A helical minibinder against a dinitrogenase cofactor biosynthesis domain protein

The target is a dinitrogenase iron-molybdenum cofactor biosynthesis domain-containing protein from Arcobacteraceae, or possibly one domain of it: MITFPVKTNKENAAVSPLFGKAKYFAFYDGANLTVEKNPFDHGSELINWFLKKGVKDIVIKEMGINPYKKLKDTSINIYYAGDARITSNELIEKYNNKDLEVLNEEKMNLIIKNHESSHTHGHEHIH

The starting binder is a 63-residue miniprotein with two helices: QEESEEDQIWWLRNYLRRLRRRLRQLRANPGSPANEAAIRAIEIELAEEEEIEAELEAEAAAQ

Structure prediction before any mutation:
């Protein structure tokens, strides 16, 4: 089972650039796609939910450090959705064709650093 | 250690800022079908994400 964040409760919803505050998650078992409302306030709570659902792979655009800390303790694989707007059907096609970039630890560290700097004010504008 | 709602809104604002910058760059070089298509795609995403930002801000204010 693969999951990814989506913007709307539609079959072919666009992939969300959010993770922890994504409105919905799509779940694809290889035959059926279902969209579920995100019932949690924090990204770290999502990981336990994914494990209960039998998720093996996730696809993201961004992630904070706390959900990633939990993911590292699992066998869940992480893929990148890309920078451009992409729909669920386009994402699934790329996943099935093995065209999605695999996010190793080095690449995840860059994503985490970029996410964390946006709310820690870590960029070069400090006094 | 949990990321706050304000932290995620801040990240989304930065994402929107990057999209707006890209849009300005494309609009500065009009006249190709590829640039016109990219402009429309970014306009769609901006509308989607601005609505989501407004929803998140309203949810934060309601708490």
């Amino acid at each position: 089972m693969i999951t990814f964040p989506v913007k709307t409760n539609k079959e072919n919803a666009a992939v969300s650039p959010l993770f922890g505050k994504a409105k919905y998650f799509a779940f694809y078992d290889g035959a059926n796609l279902t969209v579920e409302k995100n019932p949690f306030d924090h990204g770290s709570e999502l990981i336990n939910w994914f494990l209960k659902k039998g998720v093996k792979d996730i696809v993201i655009k961004e992630m904070g450090i706390n959900p990633y800390k939990k993911l590292k303790d699992t066998s869940i694989n992480i893929y990148y959705a890309g920078d451009a707007r992409i729909t669920s059907n386009e994402l699934i096609e790329k996943y099935n064709n093995k065209d999605l970039e695999v996010l190793n630890e080095e690449k995840m560290n860059l994503i985490i650093k970029n996410h964390e700097s946006s709310h820690t004010h870590g960029h070069e504008h400090i006094h | 250690q949990e990321e706050s709602e304000e932290d995620q809104i801040w990240w989304l604002r930065n994402y929107l800022r990057r999209l707006r910058r890209r849009l300005r760059q494309l609009r500065a070089n009009p006249g190709s079908p590829a640039n016109e298509a990219a402009i429309r795609a970014i306009e769609i995403e901006l509308a989607e994400e601005e609505e989501i930002e407004a929803e998140l801000e309203a949810e934060a204010a309601a708490q």

The site on the target offers several kinds of chemistry. K7, K21, K23 and R85 supply positive charge, while P17 and L18 form a small hydrophobic patch. H42, S44 and N66 present polar groups, as does a histidine-rich stretch running from H115 to H125.

The binder's N-terminal loop reaches the target's H42, S44, N66, H115 and H119. Its first helix sets W10 against the histidine-rich stretch and W11, L12 and Y15 against the hydrophobic patch. Its second helix turns glutamates toward the target's K7, K23 and R85.

All structures and binding outcomes described here come from computational prediction, and none is measured. Each mutant is built on the best design so far, called the template, and compared with it. Swaps are carried forward only when the mutant improves on that template.

At first look, I52→Y with E55→W seems to hurt predicted binding. In the template, I52 rests against the target's K7, and E55 forms a salt bridge with the target's K23. The mutant cannot be placed reliably, so its contacts are unknown. Two bulky rings may fit poorly between these lysines, but neither swap can be blamed alone.

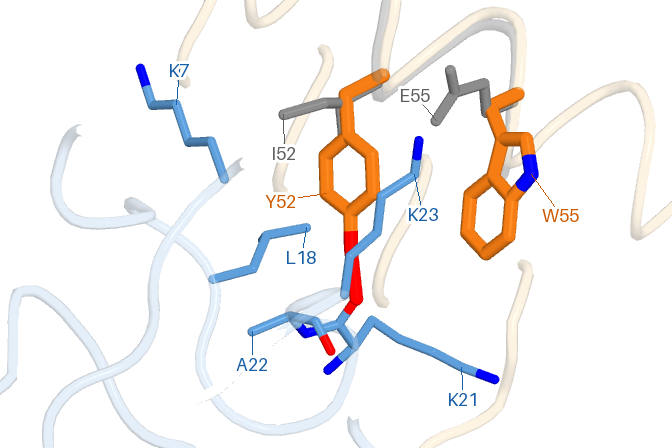
I52→Y and E55→W near the target's K7, K21 and K23, with old side chains in gray, new ones in orange and target residues in blue. Each close-up shows one of several predicted models, with close polar atoms joined by dashes; the text follows the consensus of the predictions, so the two can differ.

Computationally, the binder carrying only E55→Q binds comparably to the template. Glutamine keeps the reach of glutamate without its charge, and the salt bridge to the target's K23 becomes simple packing. That ion pair appears to be worth little, as is common for charges exposed to water. The starting design remains the template.

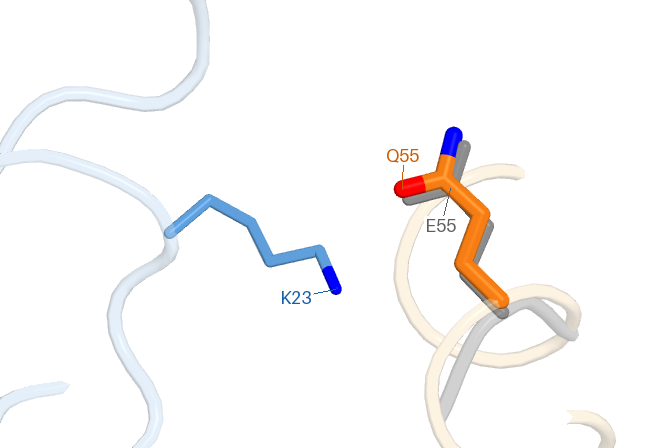
E55→Q beside the target's K23.

Within the binder, the E45→D swap increases predicted affinity for the target. Aspartate, like glutamate, pairs with the target's K7 and lies against its R85, while the binder's W10 loses its contacts with the histidine-rich stretch. A shorter acid may give up less freedom in forming the same salt bridge, although the contacts themselves do not explain the gain. D45 enters the template.

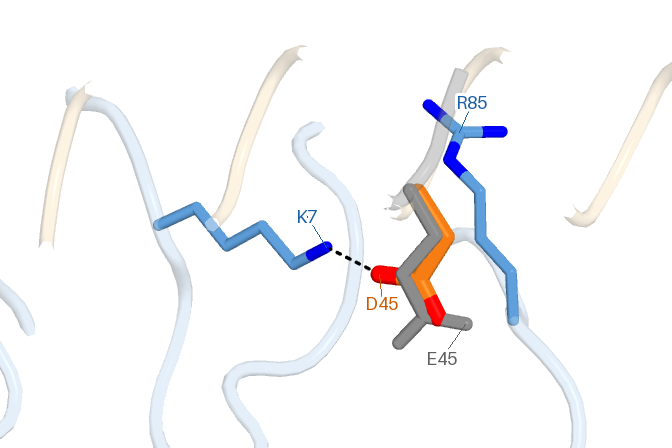
E45→D with the target's K7 and R85.

For the Q1→N mutant, the modelled affinity holds steady. A backbone hydrogen bond between Q1 and the target's N66 gives way to a hydrogen bond between N1 and the target's H42. One polar contact seems to substitute for another, and the template keeps Q1.

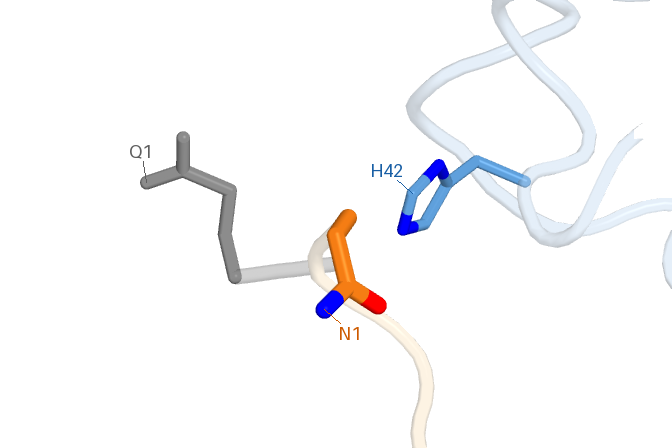
Q1→N near the target's H42, with the old binder laid onto the new pose.

Another swap at that position, Q1→H, seems neutral for predicted binding. Histidine preserves the backbone hydrogen bond with the target's N66, though the binder's W11 loses touch with the target's L18. Since glutamine, asparagine and histidine fare alike, the choice among these polar side chains appears unimportant. Q1 stays.

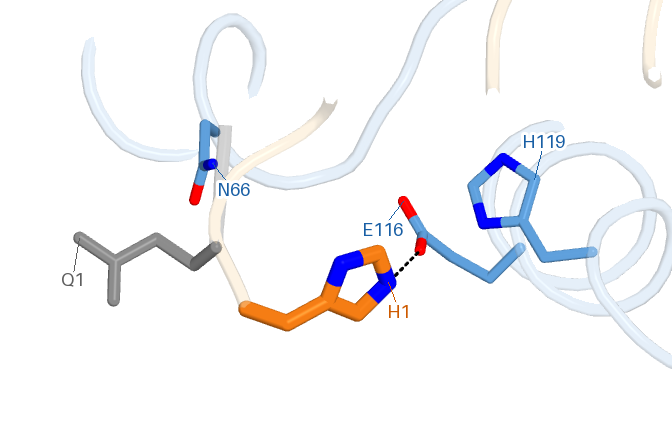
Q1→H with the target's N66, E116 and H119.

In the calculation, the binder carrying N14→H and D45→W binds far less favorably than the template. N14 only grazes the target's S118, whereas D45 engages the target's K7 and R85. No dependable arrangement emerges for the mutant. Replacing a small acid with a large neutral ring beside two positive residues is a plausible cause, but the histidine may contribute. Both swaps are dropped.

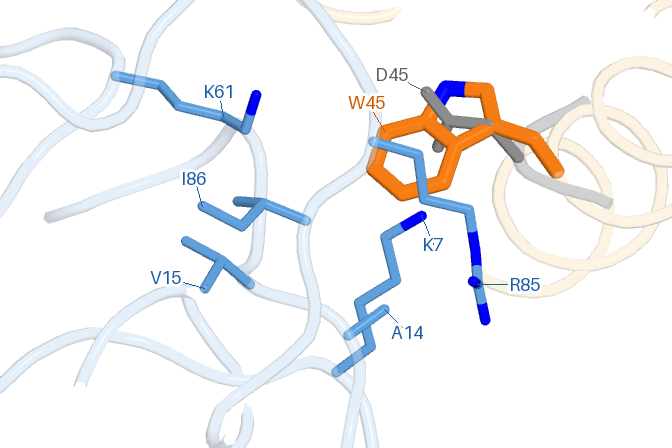
D45→W among the target's K7, A14, K61 and R85.

Together, L12→R and Y15→I leave the binder's expected affinity essentially unchanged. L12 only skims the hydrophobic patch in this template, while R12 lies on the target's L18 and hydrogen-bonds to the backbone of its K21. I15 keeps the tyrosine's contact with the target's P17 and adds one with L18.

The binder also shifts. Its R18 gains a salt bridge to the target's E62, but its E3 loses a hydrogen bond to the target's H115, and its W11 leaves the target's P17. Gains and losses apparently cancel, and neither swap is kept.

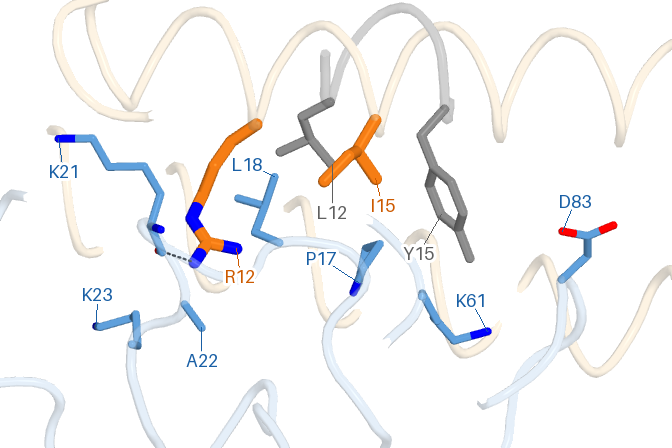
L12→R and Y15→I near the target's P17, L18 and K21.

For the mutant with W11→F and A37→R, computed affinity stays about level. Tryptophan spans the target's P17, L18, E62, H115 and S118, of which the smaller phenylalanine retains L18 and E62. Binder position 37 makes no lasting contact with either side chain. The full breadth of the indole ring may therefore be unnecessary, but the template is unchanged.

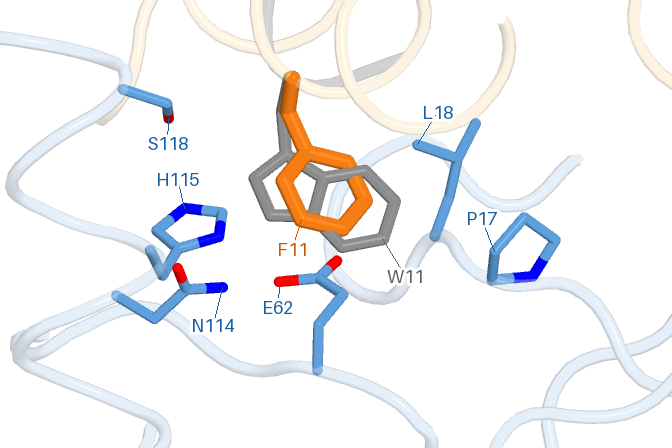
W11→F among the target's P17, L18, E62, H115 and S118.

The single swap E49→I seems to help predicted binding. Glutamate lies against the target's K7 and P17 and forms a salt bridge with the lysine. Isoleucine keeps the packing and gives up the charge. A nonpolar side chain probably suits the proline ring and the hydrocarbon stem of the lysine, especially with the binder's D45 and E48 still available to pair with its tip.

The gain comes even though the binder's E55 loses its salt bridge to the target's K23. I49 joins D45 in the template.

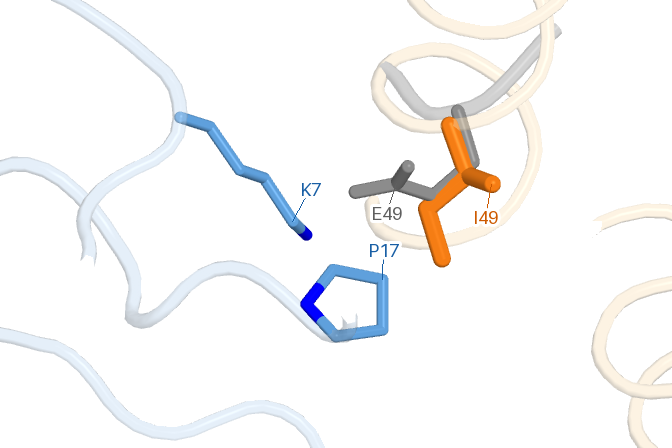
E49→I against the target's K7 and P17.

Computationally, the binder carrying W11→F and E55→Q binds more favorably than this template. Phenylalanine now reaches the target's P17, L18, E62 and H115, giving up only the tryptophan's packing against S118. Binder position 55 merely brushes the target's K23 before and after. Elsewhere, the binder's W10 gains contact with the target's H119, and the binder's N14 hydrogen-bonds to the backbone of the target's S118.

A smaller ring may let the first helix settle against the histidine-rich stretch, but this mutant does not separate the swaps. Each has appeared in a neutral mutant, which suggests that their value depends on the surrounding sequence. Both are carried forward.

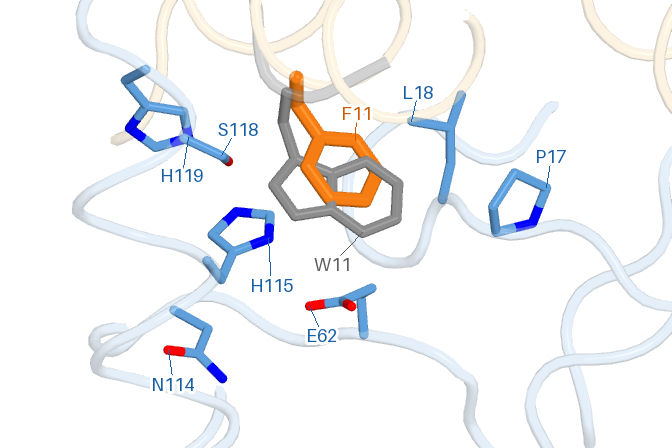
W11→F with the target's P17, L18, E62, H115, S118 and H119.

Within the binder, the pair D7→E and I52→L raises predicted affinity. Each position keeps its partner, with E7 on the target's H119 and L52 on the target's K7. The new contacts arise elsewhere. The binder's F11 forms a main-chain hydrogen bond with the target's S118, the binder's N14 bonds to the backbone of the target's T120, and the binder's R18 pairs with the target's E62.

Modest changes in length and branching seem to improve how the whole binder sits, though the share of each is unknown. E7 and L52 enter the template.

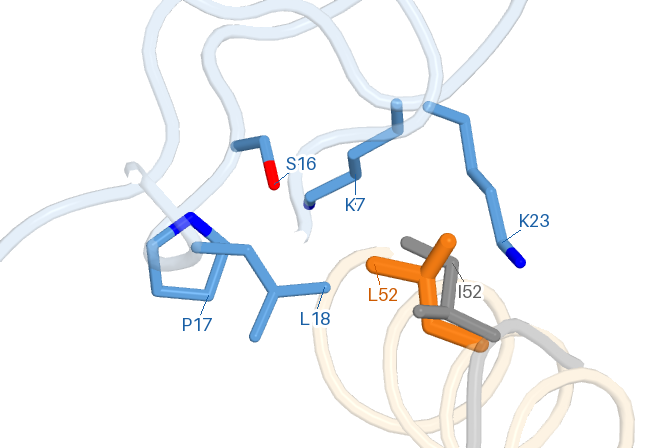
I52→L near the target's K7, P17, L18 and K23.

For the I44→Q mutant, predicted affinity holds steady. Both side chains lie against the target's R85, so this contact does not appear to require a strictly hydrophobic residue. The template keeps I44.

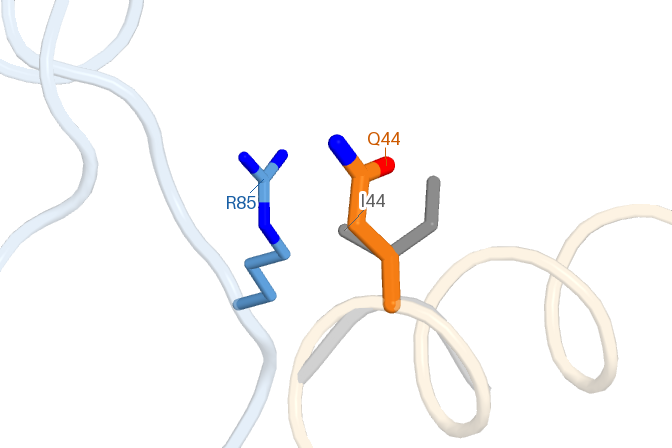
I44→Q beside the target's R85.

The swap E3→L seems to hurt predicted binding severely. E3 packs against the target's H115 and H119 and hydrogen-bonds to both, despite the like charge of the target's E116 nearby. Leucine has no side-chain acceptor and finds no stable contact. The binder's Q1 and E2 also lose their hydrogen bonds to the target's N66, G43 and S44, which suggests that E3 holds the entire N-terminal loop in place. E3 stays.

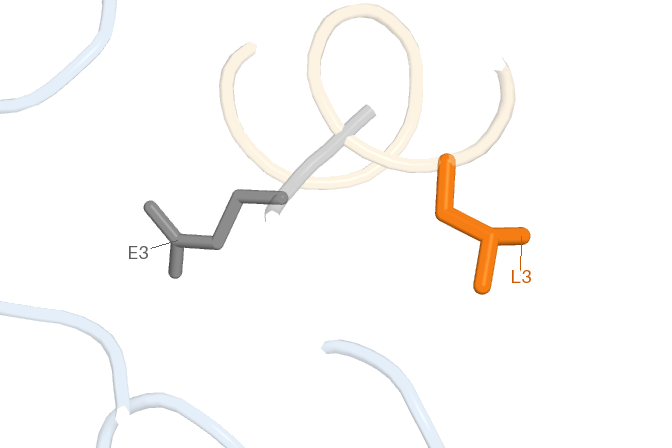
E3→L, with the old binder laid onto the new pose and no target residue close enough to draw.

As modelled, the binder carrying E3→R and L12→V binds far less well than the template. Valine preserves the leucine's contact with the target's L18, but arginine keeps no hold on the target's histidines. The hydrogen bonds of the binder's Q1 and E2 again disappear. The resemblance to E3→L points to position 3, without clearing the valine, and neither swap is kept.

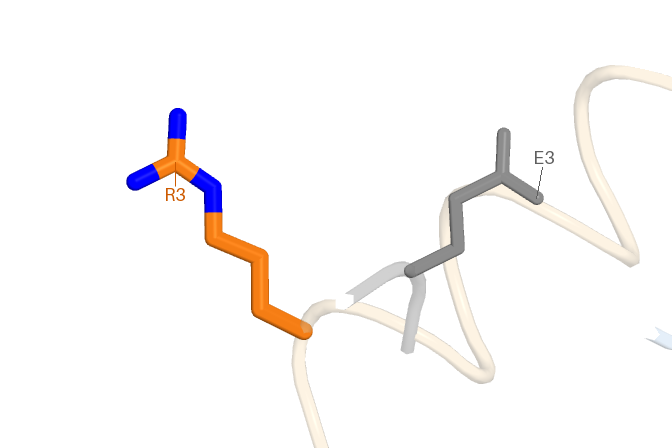
E3→R, with the old binder laid onto the new pose and no target residue within drawing range.

Combining E2→A with Q55→E sharply decreases the binder's expected affinity. E2 rests on the target's H42 and hydrogen-bonds to its S44 and the backbone of its G43. Alanine maintains none of this, and the binder's neighboring E3 loses much of its grip on the target's H115 and H119. E55 restores the salt bridge to the target's K23, but that evidently does not compensate. The two loop glutamates appear to support each other, and the template stands.

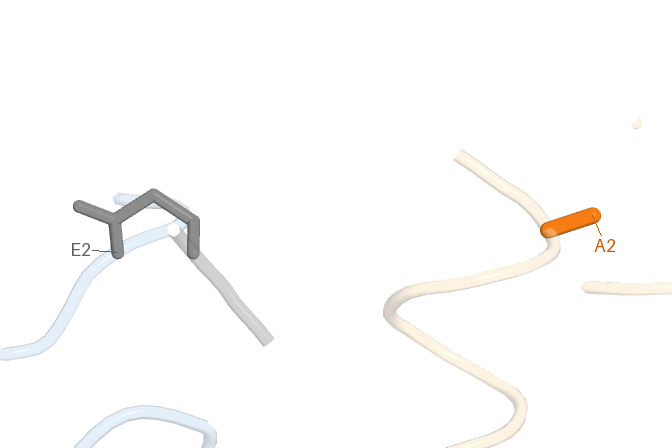
E2→A, with the old binder laid onto the new pose and no target residue near enough to show.

For the mutant with E3→R alone, computed affinity declines steeply. Arginine touches the target's H119 but makes neither of the glutamate's hydrogen bonds. The binder's E2 loses its bond to the target's G43, and the binder's W10 leaves the target's H119 and T120.

This swap is thus damaging without any change at position 12. A positive charge might seem a good match for the target's E116, yet accepting hydrogen bonds from the histidines appears to matter more. E3 is retained.

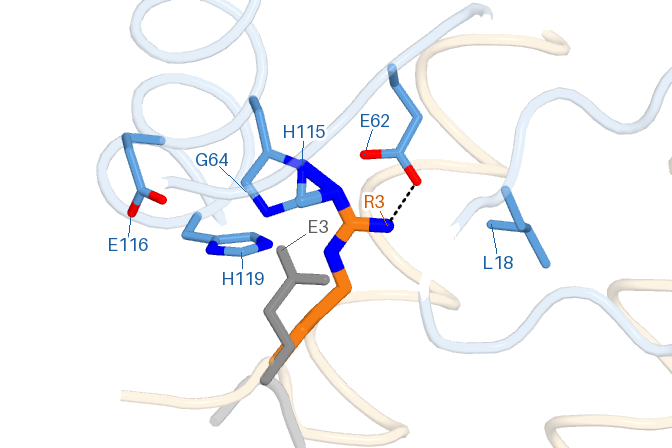
E3→R near the target's H115, E116 and H119.

Taken together, Q25→R and Q55→E seem neutral for predicted binding. Binder position 25 has no persistent contact in either form. Q55 lies against the target's K23, while E55 scarcely reaches it here. Charge at position 55 again appears to count for little, which supports E2→A as the likely source of the earlier loss. The template is unchanged.

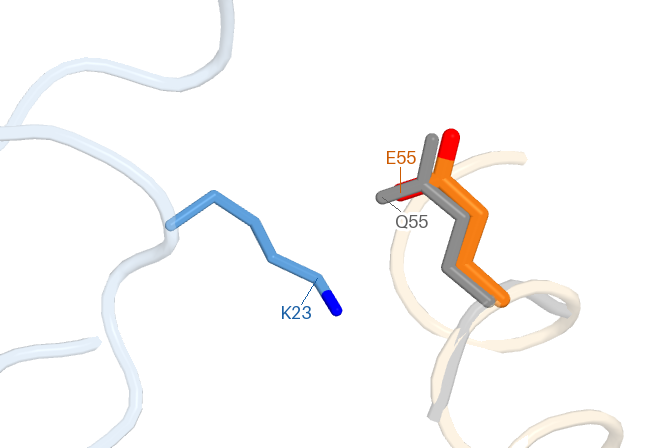
Q55→E beside the target's K23.

Computationally, the binder carrying E2→D and E3→I binds much less favorably than the template. Aspartate keeps the contact with the target's H42 and the bond to its G43, and also touches its N66, but loses the bond to S44. Isoleucine retains only packing against the target's H119. The loss fits the other replacements of the binder's E3, although shortening E2 may add to it. Both swaps are dropped.

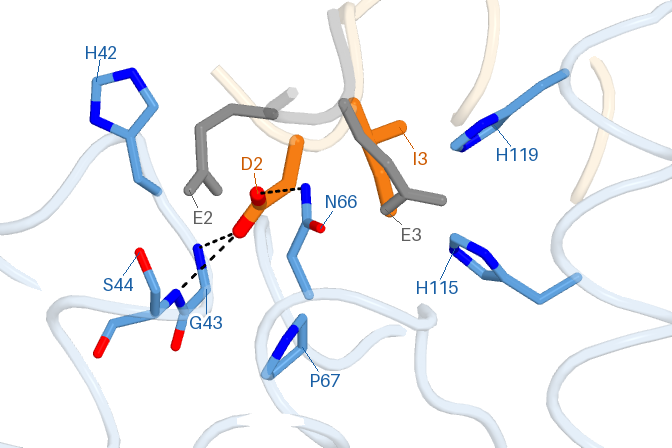
E2→D and E3→I with the target's H42, G43, S44, N66, H115 and H119.

Within the binder, I49→N with E59→I lowers predicted affinity. Asparagine hydrogen-bonds to the target's K7 but gives up the isoleucine's packing on K7 and P17. I59 loses the glutamate's salt bridge to the target's K23 and finds no replacement. The binder's first helix also loses hydrogen bonds to the target's S118 and T120. Either swap could be responsible, and neither is kept.

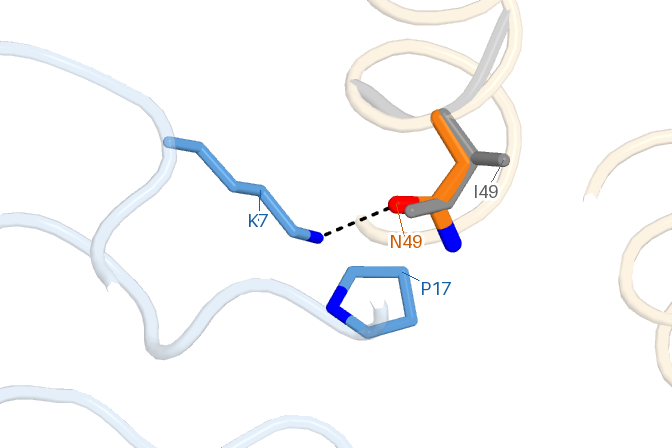
I49→N beside the target's K7 and P17.

The best design overall carries D7→E, W11→F, E45→D, E49→I, I52→L and E55→Q. It is predicted to bind far better than the starting design, and its interface is modelled with confidence. Its sequence is: QEESEEEQIWFLRNYLRRLRRRLRQLRANPGSPANEAAIRAIEIDLAEIEELEAQLEAEAAAQ

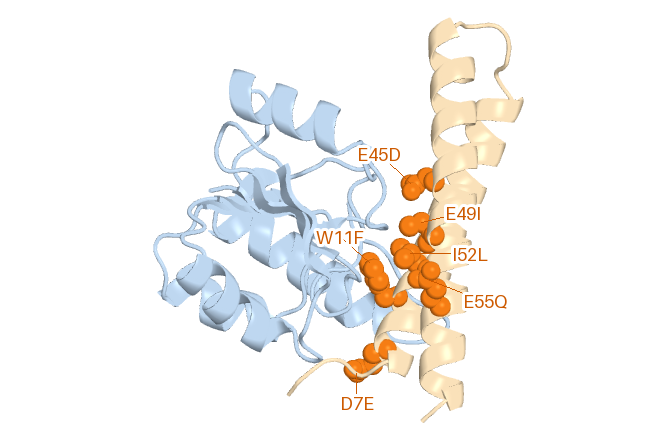
The final complex, with the target in pale blue, the binder in pale orange and the side chains that differ from the start as orange spheres.

Against this target, the predictions most clearly favor glutamates at binder positions 2 and 3. E3 hydrogen-bonds to the target's H115 and H119, and E2 to the target's G43 and S44. Single swaps establish the case for E3, while that for E2 rests on paired ones. Aliphatic residues and arginine at position 3 are best avoided, and trimming position 2 looks risky.

On the first helix, the favored design covers the target's P17 and L18 with F11, L12 and Y15. It meets the histidine-rich stretch with E7, W10 and the amide of N14, and pairs R18 with the target's E62. On the second helix, the predictions favor a short acid at 45, alongside E48, facing the target's K7 and R85. Aliphatic residues at 49 and 52 pack against the same lysine, with I49 also reaching the target's P17.

Mutants that put large aromatics at binder position 45, or at 52 and 55, fare worse, as does the one that removes both I49 and E59, though all involve paired swaps. Positions 1 and 44 tolerate the polar alternatives tried, and position 55 accepts glutamate or glutamine. The predictions reward well-placed acids and close packing more consistently than they reward additional salt bridges.